# Side-chain swaps in a nanobody against a KOW domain-containing protein

The nanobody described here covered a surface of short strands, loops and a little helix in the C-terminal half of its target, a eukaryotic KOW domain-containing protein (possibly a single domain of it). All structures and all changes in binding were computed, and none was checked by experiment.

Target sequence: MHVKVGDTVKVISGNDKGKIGEVTTVMKHNSKIVVKDINLKTKHVKSREEDEQGRIIKIEAPIHSSNVMLYSKEKNVASRVGHKTLDNGKRVRYLLKTGEIIDSAENWKRAVKEKEKSTEVAAAA

Starting nanobody: QVQLQESGGGLVQPGGSLRLSCAASGFTISKNFMYWVRQAPEKGLEWVSTIDEQRGDTYYKDSVKGRFTVSRDNAKNTLYLQMNSLKPEDAAQYYCAANITRGGKDREYRGQGTQVTVSS

The two are predicted to dock like this:
Amino acid sequence: MHVKVGDTVKVISGNDKGKIGEVTTVMKHNSKIVVKDINLKTKHVKSREEDEQGRIIKIEAPIHSSNVMLYSKEKNVASRVGHKTLDNGKRVRYLLKTGEIIDSAENWKRAVKEKEKSTEVAAAA
Amino acid sequence: QVQLQESGGGLVQPGGSLRLSCAASGFTISKNFMYWVRQAPEKGLEWVSTIDEQRGDTYYKDSVKGRFTVSRDNAKNTLYLQMNSLKPEDAAQYYCAANITRGGKDREYRGQGTQVTVSS
Repeated sequence: MHVKVGDTVKVISGNDKGKIGEVTTVMKHNSKIVVKDINLKTKHVKSREEDEQGRIIKIEAPIHSSNVMLYSKEKNVASRVGHKTLDNGKRVRYLLKTGEIIDSAENWKRAVKEKEKSTEVAAAA
Repeated sequence: QVQLQESGGGLVQPGGSLRLSCAASGFTISKNFMYWVRQAPEKGLEWVSTIDEQRGDTYYKDSVKGRFTVSRDNAKNTLYLQMNSLKPEDAAQYYCAANITRGGKDREYRGQGTQVTVSS
């Protein structure tokens, strides 16, 4: 699956076509994603008490990952992704249209921190 | 030191043509993604066109496809944007750009830009 939590995406098909949002959940099993403010459904939440009203909430329902493309907010462009190996050996995603590394500094820092933790334990031993 | 310098902008009538040039130094353009972005007054940056680092595959914003052609001369380390059938909506400051990745960090480099004005 080409999409990860935290990615900015543009919806390219369906009722929400053209909308841009951030991926909040990835469901790898069925190739579905949840995108903030996209595919909102009304849900009635039942009250357990007889004298209390149920609640109506809106919740983002999953959409198939094939319905989105990654999006560069800075350059206002949707793009397919590629993969490349950096000079430090890490494999990253990048936007084909801009060369932007999608694995942001924050995401990259999280991935590096987890890998350094494993490597640091091995080196100390 | 990475440097990008754009040239070739100017004033042109609707339907006219301009060819923008971008001289690069401090890196090899054929080994990096090169692209053009533009910015009209009080607007954000807008991607226009890209040439791929490997095979030189080209990509265009839908509104310029068929009118603009991006190319490069690797011997001169220079990127070009041929703009034909110019429209008032194409008026903007045009920037040549590269994303260069070092040590797991990408950084965009842009030149100072060249102004394209389309008016009668």

Residues are numbered sequentially along each chain, not by an antibody scheme. Each design was made from, and compared with, the best one so far, called the reference.

## E108D

The first swap shortened binder E108 in CDR3, whose partners were unknown because the starting nanobody could not be placed reliably on the target. Predicted affinity was about the same, and the start remained the reference. Placement was still uncertain with aspartate.

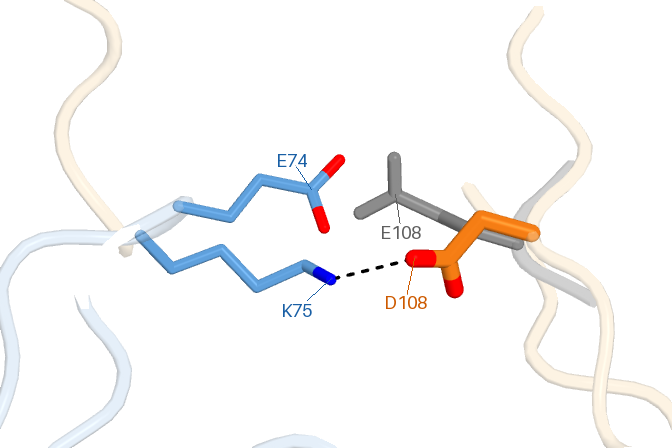
E108D, with the old side chain in gray, the new one in orange and target residues E74 and K75 in blue. Here and below, any dashes link polar atoms that lie close in one sampled model; the discussion ignores those that don't recur across predictions.

## N99D

Binder N99 in CDR3, likewise without assignable contacts, became negatively charged. The design ranked lower and was dropped. With no dependable pose before or after, contacts could not explain the loss.

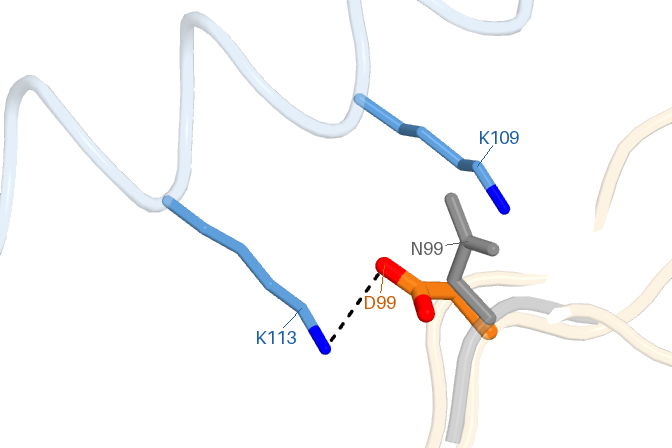
N99D near target K109 and K113, with the old binder laid onto the new pose.

## T50M

In CDR2, methionine replaced binder T50, whose partners were also undefined. Predicted affinity decreased, so threonine stayed. The model again offered no trustworthy placement from which to infer a cause.

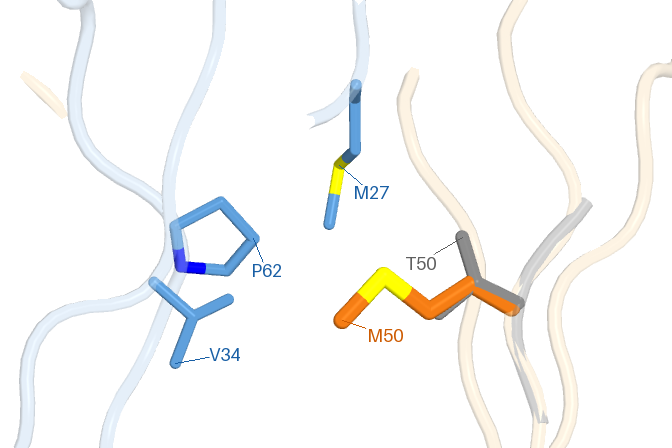
T50M near target M27, V34 and P62, with the old binder laid onto the new pose.

## D106W

Binder D106, a CDR3 residue with no established contacts, became tryptophan. The modelled interface improved, and this design became the reference. The nanobody now had a credible pose, with W106 resting against target E100 and I101. A large ring probably suited the nonpolar isoleucine, and removing the acid may have relieved repulsion from the glutamate.

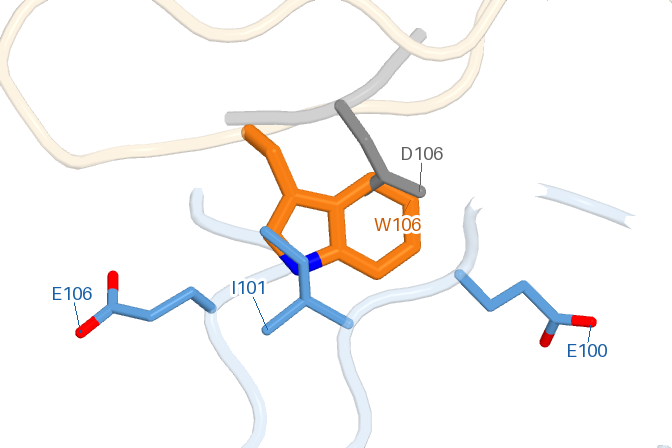
D106W beside target E100, I101 and E106.

## G104S

Serine replaced binder G104 in CDR3, which only grazed target L86, D87 and N88. The ranking hardly moved, and the reference was unchanged. The serine lay against target N88, while binder W106 lost contact with target E100, so gain and loss may have cancelled.

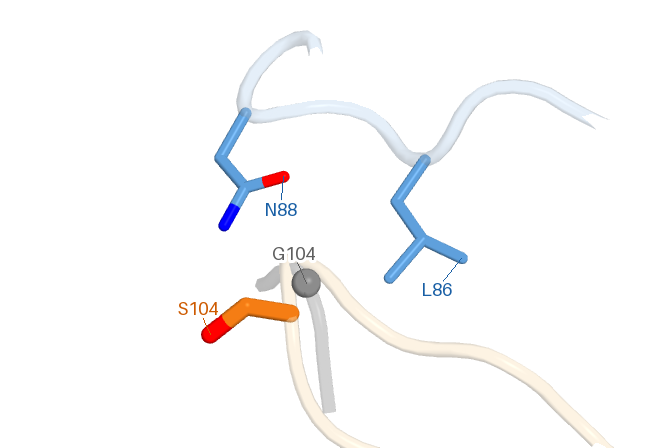
G104S beside target L86 and N88.

## K105N and W106D

Binder K105, which leaned on target W108, became asparagine, while binder W106, against target E100 and I101, returned to aspartate. Predicted affinity was lower, and neither swap was kept. The pose became uncertain again. Losing tryptophan was a plausible cause, given its earlier effect alone, although K105N may have contributed.

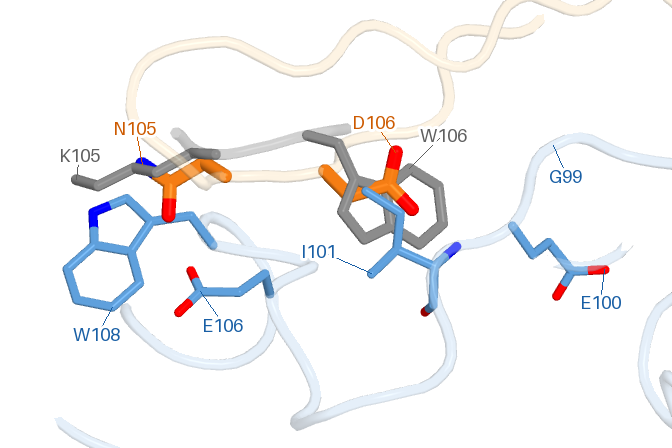
W106D and K105N laid onto the earlier design's pose, near target G99, E100, I101, E106 and W108.

## F33Q and W106P

Glutamine replaced binder F33 in CDR1, which touched target Y94 and G99, and proline replaced binder W106, next to target E100 and I101. The design ranked about level with the reference and was not adopted.

Binder Q33 met target Y94 and L96 and hydrogen-bonded to the latter's backbone. The proline kept contact with target I101, but binder E53 lost its salt bridge to target K84. The new hydrogen bond may have offset the losses.

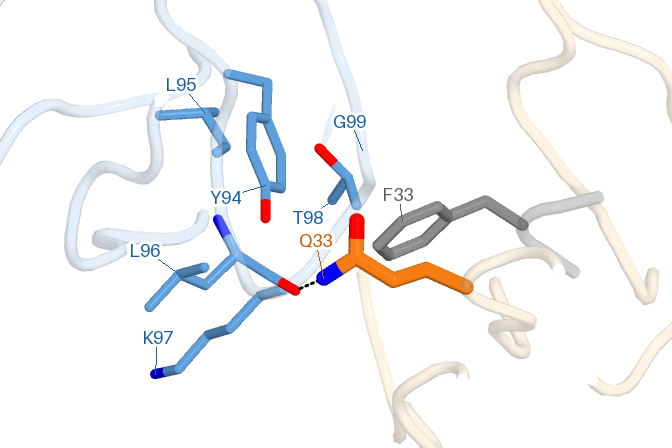
F33Q beside target residues Y94 to G99.

## F33I

Binder F33, still against target Y94 and G99, was changed to isoleucine. Predicted affinity increased greatly, making this the new reference.

Binder I33 sat against target Y94 and T98, and the pose shifted. Binder N99 gained contact with target E100, binder W106 traded target E100 for L86, and the salt bridge from binder E53 to target K84 disappeared. A compact, branched hydrophobic side chain probably let the nanobody settle more favorably than the phenyl ring had.

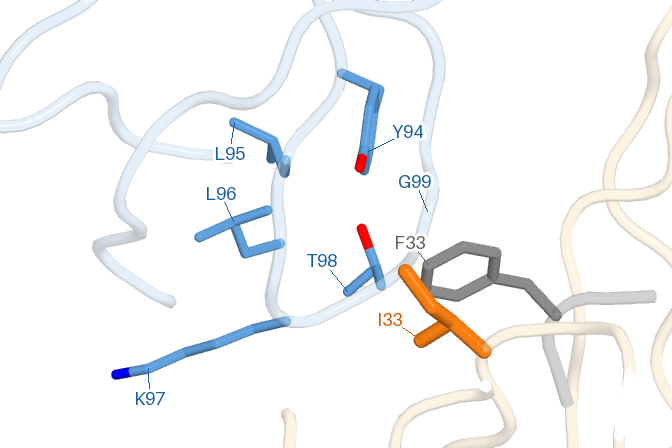
F33I beside target residues Y94 to G99.

## I33V and W106Y

This design trimmed binder I33, which touched target Y94 and T98, to valine, and changed binder W106, on target L86 and I101, to tyrosine. It ranked lower and was set aside.

The valine touched target T98 and G99 but no longer Y94. The tyrosine met target E100 and I101, hydrogen-bonding to the I101 backbone, but missed L86. Lost hydrophobic contact may have outweighed that bond, though neither swap was tested alone.

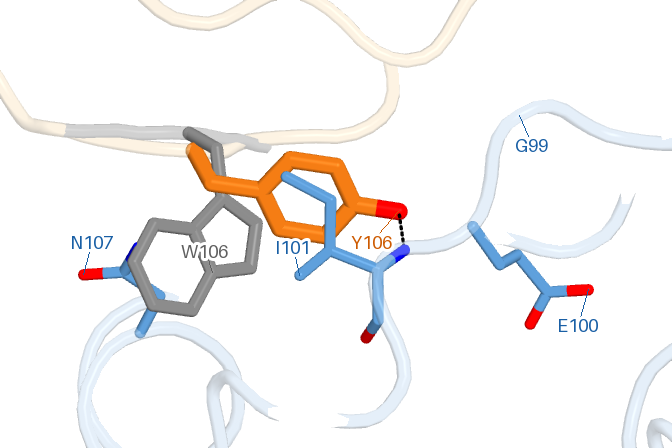
W106Y near target G99, E100, I101 and N107, with the old binder laid onto the new pose.

## K105R and W106P

Binder K105, now without a consistent target partner, became arginine, and binder W106, on target L86 and I101, became proline. Predicted affinity was essentially unchanged, so the reference stood. Arginine found no lasting partner either, and proline retained target I101. Nonpolar contact with that isoleucine may have mattered more than ring size.

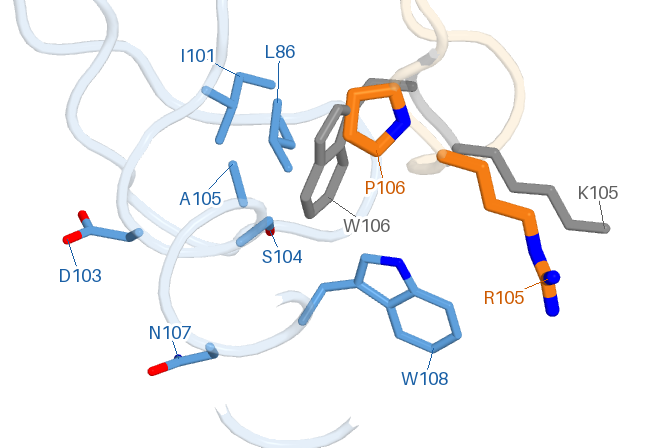
W106P and K105R among target residues including L86, I101, N107 and W108.

## T50E and W106S

Glutamate replaced binder T50, which lay against target K97 and hydrogen-bonded to its backbone. Serine replaced binder W106, on target L86 and I101. The modelled interface deteriorated sharply, and both swaps were discarded.

No reliable pose remained. Glutamate cannot donate a hydrogen bond as threonine does, and serine offers little nonpolar surface, so either or both could have been responsible.

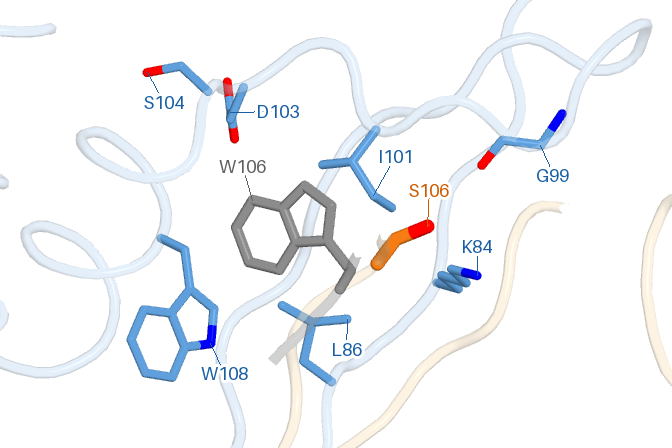
W106S laid onto the earlier design's pose, near target residues including K84, L86 and I101.

## E53D and G104S

Binder E53 in CDR2, by now lacking a stable target contact, was shortened to aspartate, and binder G104, which brushed target D87, became serine. Predicted affinity was higher, and both swaps entered the reference.

The serine rested on target N88, while the aspartate had no regular partner. Serine thus supplied the visible new contact, but it had made little difference alone in an earlier reference, so the gain could be assigned only to the pair.

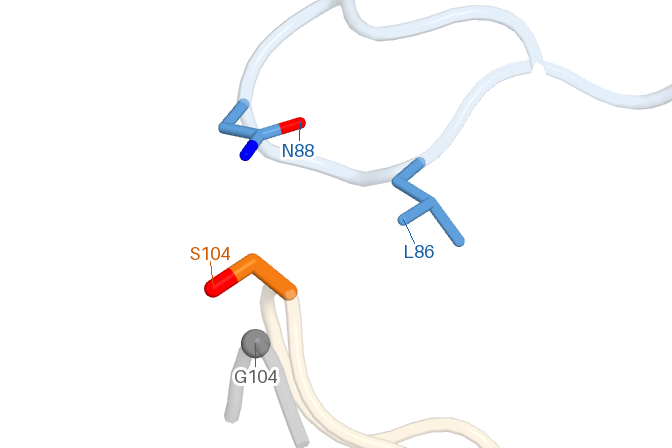
G104S near target L86 and N88, with the old binder laid onto the new pose.

## E108K

This swap reversed the charge of binder E108, which formed a salt bridge with target K75 while lying near the like-charged target E74. The design ranked far lower and was dropped. It could no longer be placed with confidence. The bridge to K75 probably mattered more than any attraction a lysine could gain from E74.

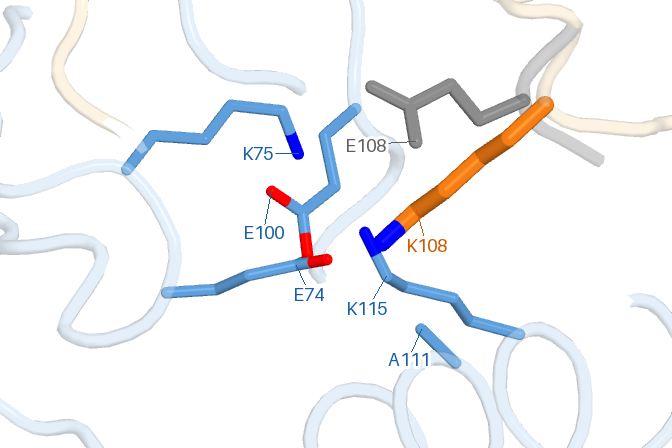
E108K laid onto the earlier design's pose, near target E74, K75, E100, A111 and K115.

## G103S and E108Y

Binder G103 in CDR3, in faint contact with target L86 and D87, became serine, and binder E108, bridged to target K75, became tyrosine. Predicted affinity decreased steeply, leaving the reference in place. The pose was again unreliable. Loss of the salt bridge would fit both this result and E108K, although G103S could not be cleared.

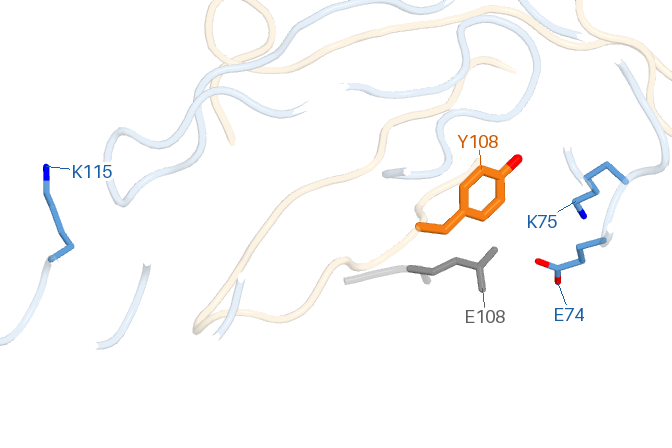
E108Y near target E74, K75 and K115.

## I33K and Y35K

Lysines replaced two binder CDR1 residues: I33, against target Y94, T98 and G99, and Y35, against target K75 and T98. Predicted affinity was far lower, and neither was retained. The model gave no convincing placement. Charged groups probably fitted poorly in this closely packed area, particularly near target K75 and K97, but their separate effects were unknown.

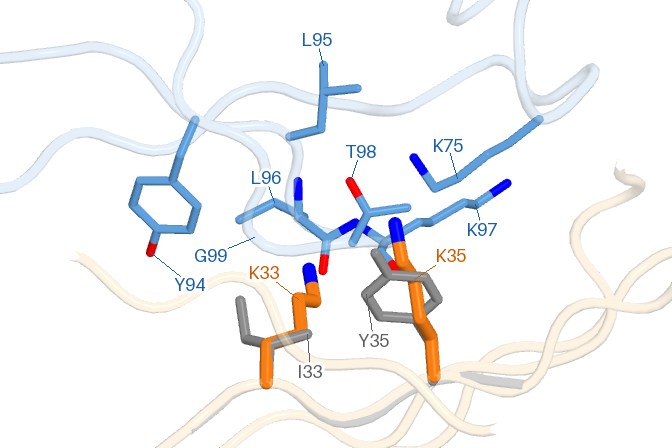
I33K and Y35K laid onto the earlier design's pose, near target K75 and Y94 to G99.

## G103Y

Tyrosine replaced binder G103, which skimmed target L86 and D87. The ranking stayed about the same, and glycine was kept. The new residue's backbone hydrogen-bonded to target D87, but the ring gained no clear contact, suggesting that this position had room for bulk and little use for it.

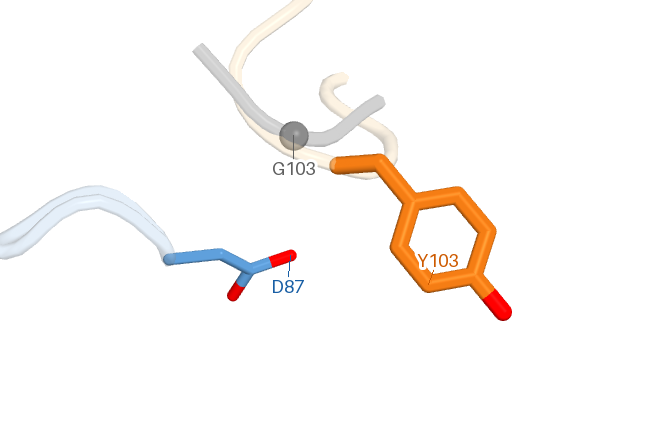
G103Y near target D87, with the old binder laid onto the new pose.

## F33I, E53D, G104S and D106W together

The best design carried these four swaps. It ranked far higher than the start, and its interface was predicted with moderate confidence.

Final nanobody: QVQLQESGGGLVQPGGSLRLSCAASGFTISKNIMYWVRQAPEKGLEWVSTIDDQRGDTYYKDSVKGRFTVSRDNAKNTLYLQMNSLKPEDAAQYYCAANITRGSKWREYRGQGTQVTVSS

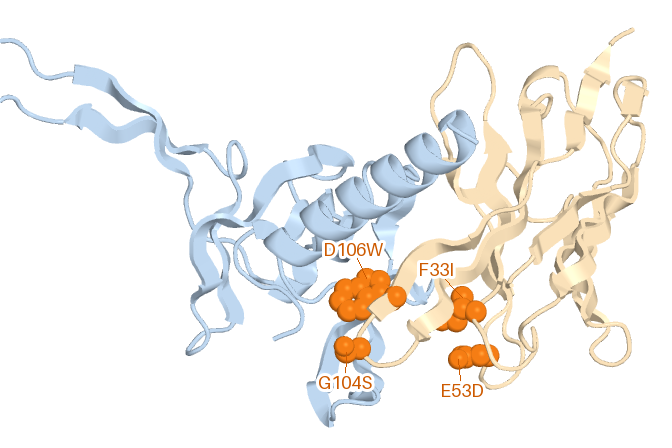
The whole final complex, with the target in pale blue, the binder in pale orange and side chains that differ from the start as orange spheres.

## What the predictions favored

The predictions favored hydrophobic side chains at two binder positions. Isoleucine did best at 33, against target Y94, T98 and G99. Tryptophan at 106 covered target L86, I101 and N107, although designs pairing proline there with another swap ranked similarly.

Polar contacts surrounded these. Binder T50 and N99 hydrogen-bonded to the backbones of target K97 and T98, respectively, binder T101 bonded to target K84, and binder S104 touched target N88. Binder E108 and framework R110 formed salt bridges with target K75 and E74, respectively. Binder Y35 and framework V37 also lay against target K75, while framework W47 made a backbone-to-backbone hydrogen bond with it and touched target V77 and K97. Binder V37, W47, T101 and R110 were never varied, so their roles rested on the model alone.

Overall, the predictions favored keeping both hydrophobic anchors, small neutral polar residues at binder 50 and 99, and an acid at 108. They disfavored lysine at 108, aspartate at 99 or 106, methionine at 50, and the pairs I33V/W106Y, T50E/W106S, G103S/E108Y and I33K/Y35K.